The target is a 2'-5' RNA ligase family protein from Spirosomataceae. The site spans a helical face, the loop that follows it, and a neighbouring patch of strands and loops. The binder is a nanobody that reaches the site with all three CDRs.

Target sequence: MAGVDFGQTDLFGAVPVRCEYYPVLLPDEAGLTEIADIYRLLTDLGVKPSQLTKLSHVSIDGVVCPENDERVTMAIRNFLSTQQPLLIEFSELGYFPGRGGLTLKLGIANSEAIKDFNKEFMTAIGGKVTKLPDLHLTLARYVSSEIWDKMKDTEINLRHCLCSSVAIYKKEYKAKGAYQVSGKVNFGETNF

Starting nanobody: EVQLVESGGGTVQPGGSLRLSCEVSGTTFGIDQLGWDRQAPGKQRELVATIIIRRIPYYADSVKGRFAISRDKDKNTVYLEMNNLKPEDTAVYYCDVSQPDIFGDGPIHSWGQGTQVTVSS

Here is the predicted structure of the unmutated complex.
Amino acid sequence: MAGVDFGQTDLFGAVPVRCEYYPVLLPDEAGLTEIADIYRLLTDLGVKPSQLTKLSHVSIDGVVCPENDERVTMAIRNFLSTQQPLLIEFSELGYFPGRGGLTLKLGIANSEAIKDFNKEFMTAIGGKVTKLPDLHLTLARYVSSEIWDKMKDTEINLRHCLCSSVAIYKKEYKAKGAYQVSGKVNFGETNF
Amino acid sequence: EVQLVESGGGTVQPGGSLRLSCEVSGTTFGIDQLGWDRQAPGKQRELVATIIIRRIPYYADSVKGRFAISRDKDKNTVYLEMNNLKPEDTAVYYCDVSQPDIFGDGPIHSWGQGTQVTVSS
Repeated sequence: MAGVDFGQTDLFGAVPVRCEYYPVLLPDEAGLTEIADIYRLLTDLGVKPSQLTKLSHVSIDGVVCPENDERVTMAIRNFLSTQQPLLIEFSELGYFPGRGGLTLKLGIANSEAIKDFNKEFMTAIGGKVTKLPDLHLTLARYVSSEIWDKMKDTEINLRHCLCSSVAIYKKEYKAKGAYQVSGKVNFGETNF
Repeated sequence: EVQLVESGGGTVQPGGSLRLSCEVSGTTFGIDQLGWDRQAPGKQRELVATIIIRRIPYYADSVKGRFAISRDKDKNTVYLEMNNLKPEDTAVYYCDVSQPDIFGDGPIHSWGQGTQVTVSS
């Protein structure tokens, strides 16, 4: 069947494939400007552009459901239209160990507020709430221990930012390959 | 997908100048690095310049002070102003877009068809 449902084979004809829809919190423009100062420091120390995070974000939970980009985006838009931009308070610079080097990150000091937001968000869109250990914003990957030794005591001026939008990443459930962008949704009131 | 169209290449004498343009179209959401690579005959492709996080120019050591990268804020167009060109700058120049893989470590690059820059007396 070339895109035509076989209704008599199940409840709704052909069953739509299941997809992962994975929203990520995006800093506002002021936050990105502050993150850029950190990136300048890192590149001055020898970190290559290819090692820097390509989309600054904070990851939270998501939803696995039958494919319907418009329904998922609308559910996210409906929830976020009632929400003010989310305050992220950063803790110290740190790292996760990784294959080929360290993953530098900023920890999140107000993680309980983000987890509370995540619970409401996932409830609104039918997502699964997880524990969200180690909420963070990744800065760079494959960083040498020598660069970390120079960075670890460096004063970072970025203490907080507002996340004012969500990017929606999508992948067919259990498929290989990269997530694709399926949408972006702003926080707060959206006029007609 | 992302489509990249380079223009502005040509032949100049040493010390001359050229301005390259790259128009980026298609699905461009989430692109935070946009810049230029080059490949000279018999050599590996190398980074020339890129704009990191839509804000910070970054240059290879070989072109610092001679090349300037800029981006049109209202359009998805990136420019490379090349001054004081040297024979060593002869190469095919490619517009380069890095797309994020939020769960992976490696960027997914897209390149255009390239534009030839030749510096010869």

Residues are numbered sequentially along each chain, not by an antibody scheme. All structures and binding changes here are computed predictions, not measurements. Each design mutates the baseline, the best sequence so far.

What does Y58L+D101Y do? In the binder's CDR2, Y58 rests against target T43 and P49, while D101 in CDR3 only grazes target A178. Predicted binding is sharply reduced, and the model cannot place the nanobody reliably. Leucine may cover less of the target than the ring did, or the new tyrosine may not fit; the pair cannot be separated.

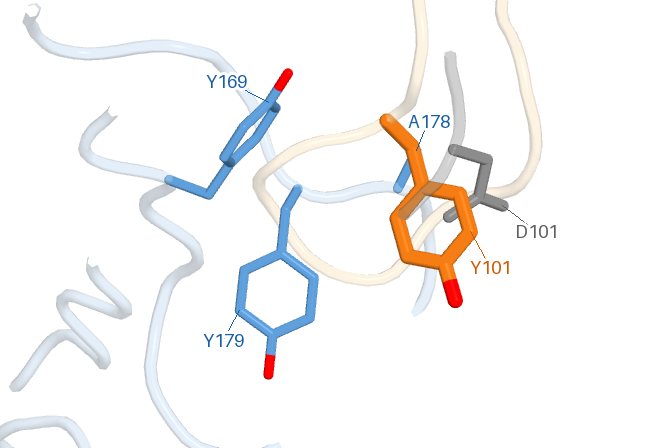
D101Y overlaid on the baseline pose near target Y169, A178 and Y179, with the old side chain gray, the new one orange and target residues blue. The close-ups each come from a single predicted structure, whose polar contacts are dashed; the discussion ignores those that don't recur across predictions.

How does T50L fare? The binder's T50, in CDR2, touches target P49. The mutation is predicted to impair binding severely, leaving no trustworthy pose. A larger side chain may lack room beside the proline.

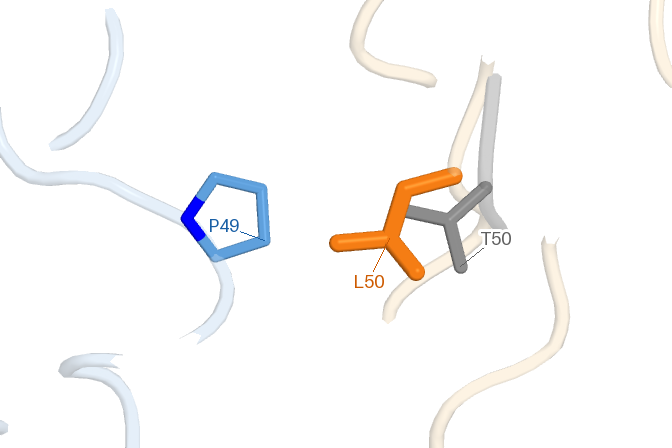
T50L overlaid on the baseline pose, with target P49.

What about F29Y+Q33L in CDR1? The binder's F29 sits among target L26, A167, V181 and K184. Its Q33 touches target P49 and K54 and hydrogen-bonds to the P49 backbone. Predicted affinity is far lower, and the pose becomes uncertain. Tyrosine brings a hydroxyl to a mostly nonpolar patch, and leucine cannot make glutamine's hydrogen bond. Either could be responsible.

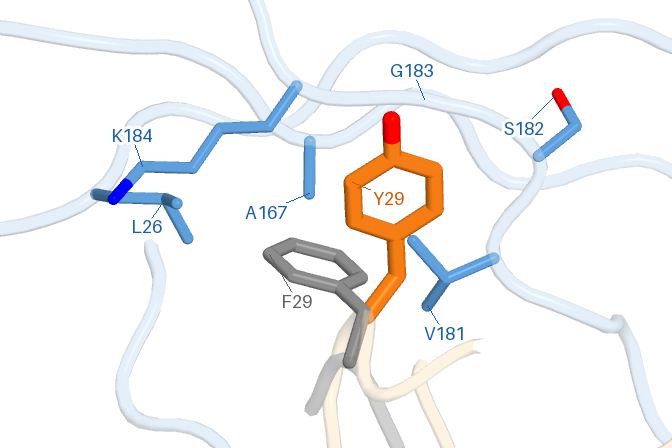
F29Y with target L26, A167, V181 and K184.

What happens with I56F+F103R? I56 in CDR2 lies against A36 and R40 of the target helix, and F103 in CDR3 against target Y22 and Y179. Predicted binding is greatly improved, making this the baseline. F56 keeps the old contacts and adds target Y39, R103 still lies along both tyrosines, and framework L47 now meets target P49. Broader coverage of the helix plausibly helps, but neither mutation can be credited alone.

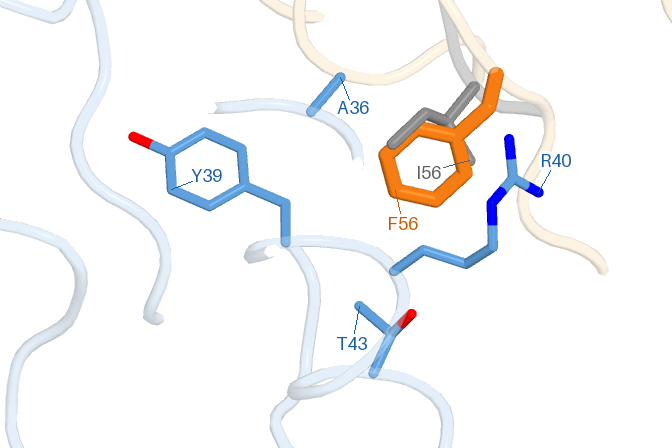
I56F with target A36, Y39, R40 and T43.

Where does R55Y lead? The binder's R55, in CDR2, forms a salt bridge with target E29, hydrogen-bonds to that residue's backbone and to T33, and lies along L32, T33 and A36. Predicted affinity falls steeply. Tyrosine hydrogen-bonds to E29 and touches L32, but the salt bridge is gone, and binder F56 loses target A36. A neutral ring seems a poor substitute for a long, charged side chain.

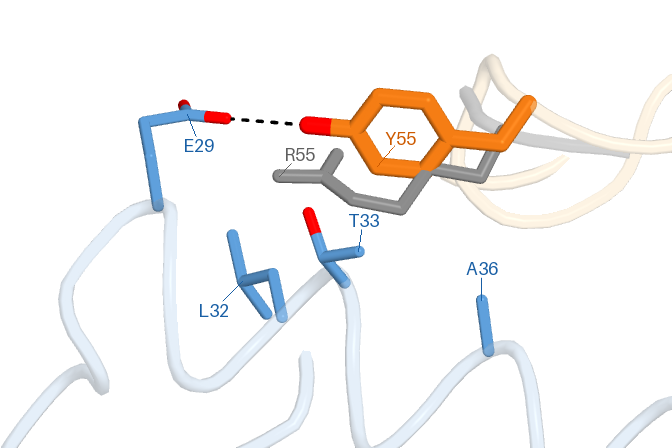
R55Y with target E29, L32, T33 and A36.

How does the target respond to I53Y+D101G? I53 in CDR2 nestles among target L32, I35, A36 and Y39, and binder D101 touches target A178. The pair is predicted to weaken binding greatly, and no dependable complex emerges. Tyrosine may crowd the helix, or glycine may loosen CDR3. Both D101 mutations came with a partner, so that position's role remains unresolved.

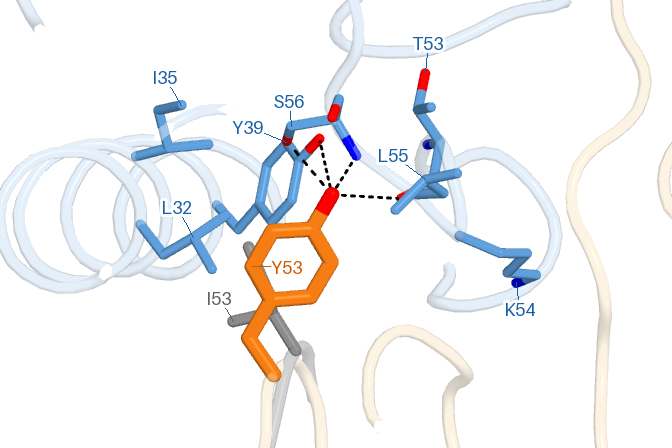
I53Y with target L32, I35, Y39 and the K54 loop.

What comes of P107T? This CDR3 proline leans on target K54. Predicted binding is improved, and T107 joins the baseline. Threonine touches the same lysine, so the contacts alone do not explain the gain. It may help by freeing the backbone or offering the lysine a hydroxyl.

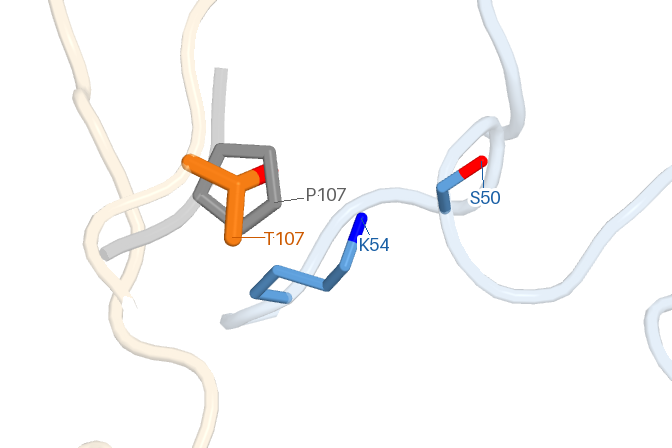
P107T with target S50 and K54.

What does R55Y do with T107 in place? The binder's arginine still pairs with target E29 and runs along L32, T33 and A36. Predicted binding is strongly reduced. Y55 hydrogen-bonds to E29 and touches L32 and T33, while binder F56 loses target A36 and Y39. Losing the charge and unsettling a neighbour probably both count.

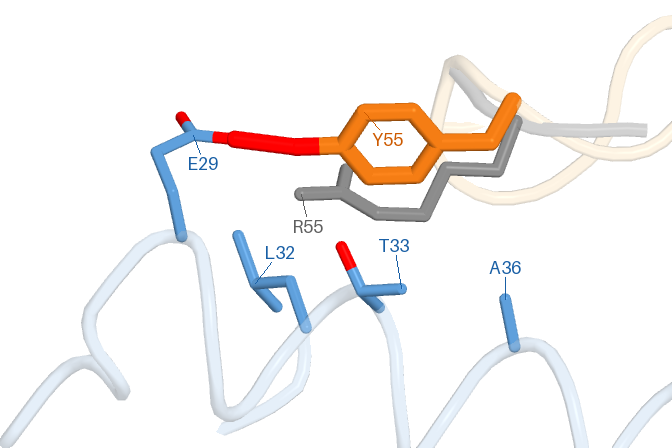
R55Y in the T107 background, with target E29, L32, T33 and A36.

How about I52L? The binder's I52, in CDR2, fits between target Y39, P49 and L52. Predicted affinity is much lower. The new leucine keeps target P49 and L52 but no longer reaches Y39. The two side chains are isomers, so shape appears to matter here as well as hydrophobicity.

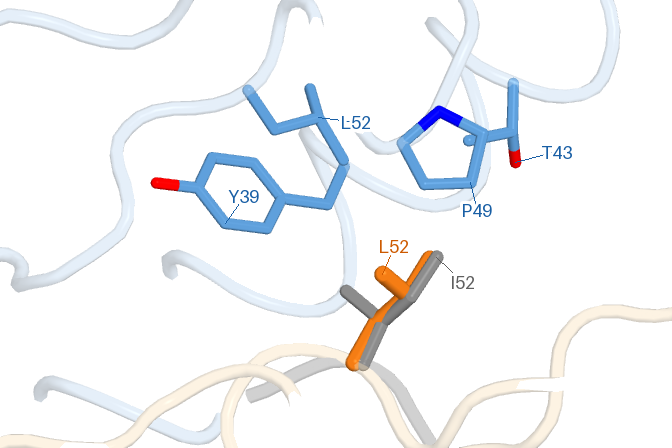
I52L with target Y39, T43, P49 and L52.

And I52T? It replaces the same isoleucine, lodged against target Y39, P49 and L52. This is predicted to impair binding heavily, with no reliable placement of the nanobody. Threonine shares isoleucine's branching but is shorter and polar. With the leucine result, that suggests the position needs both isoleucine's shape and its nonpolar bulk.

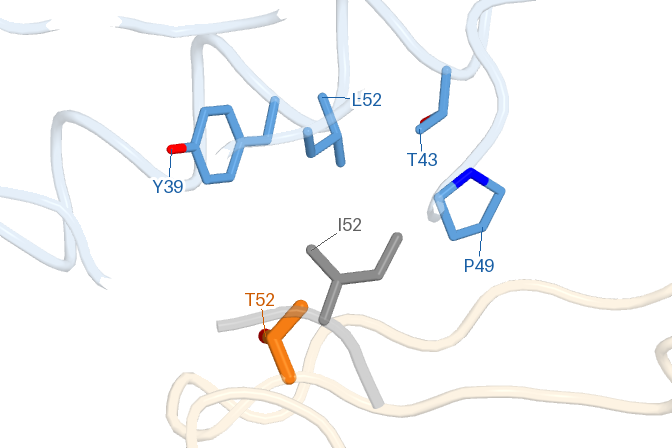
I52T overlaid on the baseline pose, with target Y39, T43, P49 and L52.

What changes with G104T? This CDR3 glycine only brushes target R141. Predicted affinity is higher, and the mutation is carried forward. The backbones of binder T104 and D105 now hydrogen-bond to R141, while binder R103 gains a salt bridge to target E20 and a hydrogen bond to Y179. Threonine probably acts by settling the loop into a better shape.

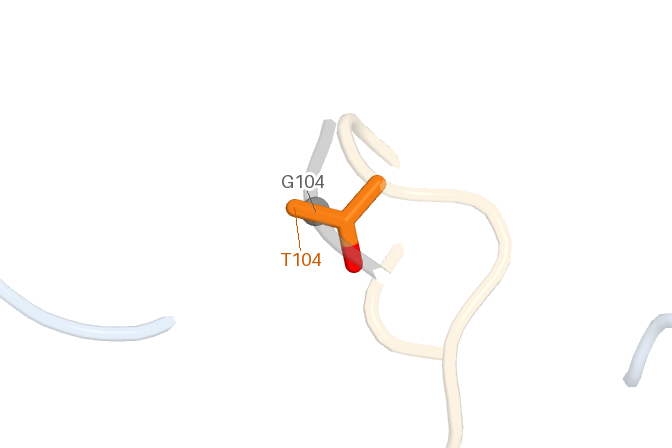
G104T, with no target residue close enough to be drawn.

What is the effect of P100Y? P100 in CDR3 contacts target K54, L55 and Y169. Predicted binding is reduced. Tyrosine keeps those contacts and adds a hydrogen bond to target H57, but binder I102 loses H57, binder F29 loses target L55, and the bridge from R103 to target E20 breaks. The ring seems to win its contacts at its neighbours' expense.

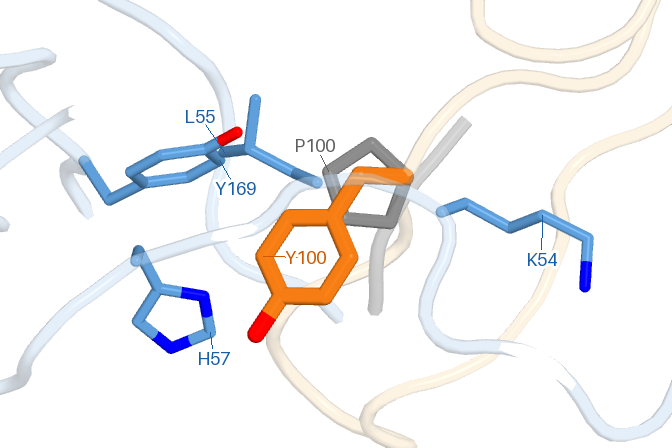
P100Y with target K54, L55, H57 and Y169.

How does Q33E play out? The binder's glutamine hydrogen-bonds to the backbone of target P49 and touches P49 and K54. Predicted affinity drops substantially. Glutamate forms a salt bridge with K54 but loses P49, and binder T107 gives up a hydrogen bond it makes to K54 in the baseline. Glutamate cannot donate to a backbone carbonyl, and the new charge pair apparently does not compensate.

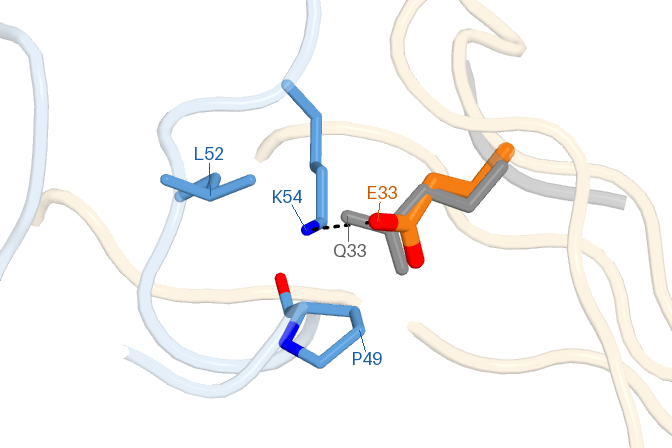
Q33E with target P49, L52 and K54.

What does R55Y do now that T104 is present? In the baseline, R55 retains its salt bridge to target E29 and its contacts with L32, T33 and A36. Once again, predicted binding is greatly reduced. Tyrosine manages only a hydrogen bond to T33. Binder R54 picks up a salt bridge to E29 without rescuing the design, which suggests that R55's fit along the helix matters alongside its charge.

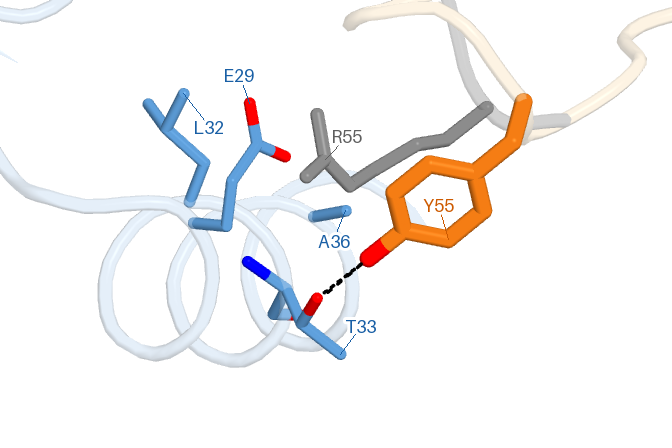
R55Y in the T104 background, with target E29, L32, T33 and A36.

What follows from R103K? The binder's R103 lies against target Y22 and Y179, with a salt bridge to E20 and a hydrogen bond to Y179. Predicted binding is essentially unchanged, and the baseline keeps arginine. Lysine still touches both tyrosines but makes neither polar interaction, so those bonds seem dispensable.

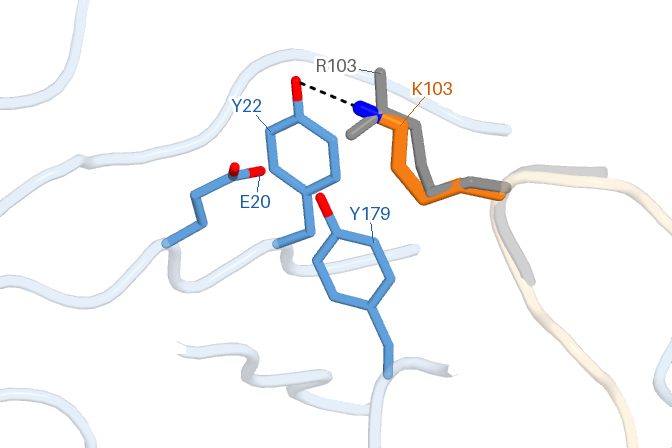
R103K with target E20, Y22 and Y179.

And what of G106Y? This CDR3 glycine makes glancing contact with target K54 and R141. The mutation is predicted to impair binding. Tyrosine only skims target Y142, binder P100 loses target Y169, and binder D105 trades its backbone hydrogen bond to R141 for a salt bridge. The ring likely shifts the loop while adding little contact of its own.

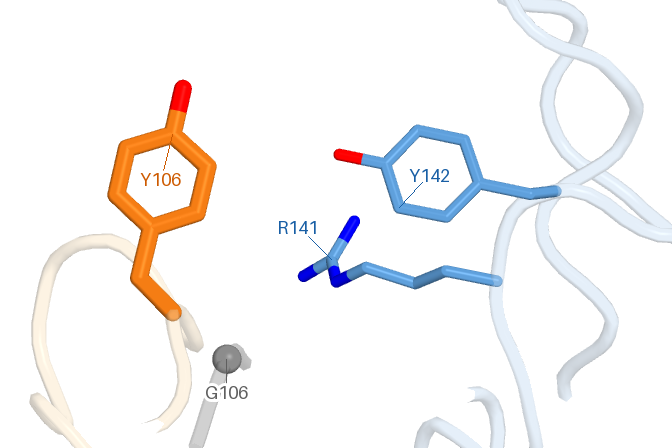
G106Y with target R141 and Y142.

The best design overall carries I56F+F103R+G104T+P107T. Its predicted binding is greatly improved over the start, and its interface is modelled with confidence.

Final nanobody: EVQLVESGGGTVQPGGSLRLSCEVSGTTFGIDQLGWDRQAPGKQRELVATIIIRRFPYYADSVKGRFAISRDKDKNTVYLEMNNLKPEDTAVYYCDVSQPDIRTDGTIHSWGQGTQVTVSS

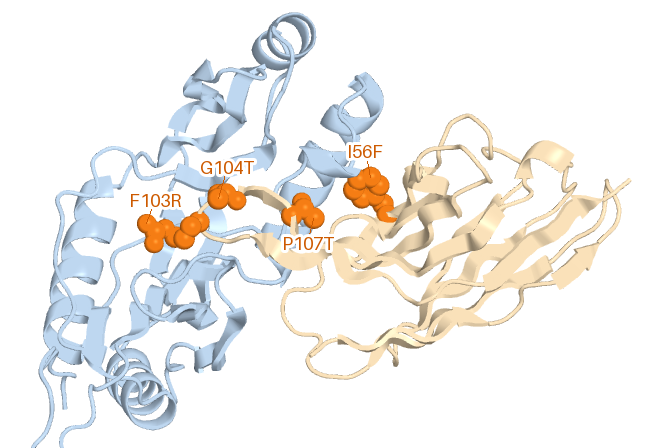
The final complex, with the target pale blue, the binder pale orange and side chains that differ from the start as orange spheres.

What does this target want from a binder? Along the helix and P49 loop, the predictions favor arginine at binder position 55 facing target E29, isoleucine at 52 against Y39 and P49, glutamine at 33 for the P49 backbone, and a small threonine at 50. Binder F29, I53 and Y58 supply nonpolar contacts and F56 broadens them, though these were only changed in pairs.

In CDR3, the predictions favor a long, positive side chain at 103 beside target Y22 and Y179, threonine at 104 to bring the backbone to R141, and threonine at 107 next to K54. They disfavor tyrosine at binder positions 55, 100 and 106, leucine at 50, leucine or threonine at 52, and new bonds that come at the cost of well-fitted existing contacts.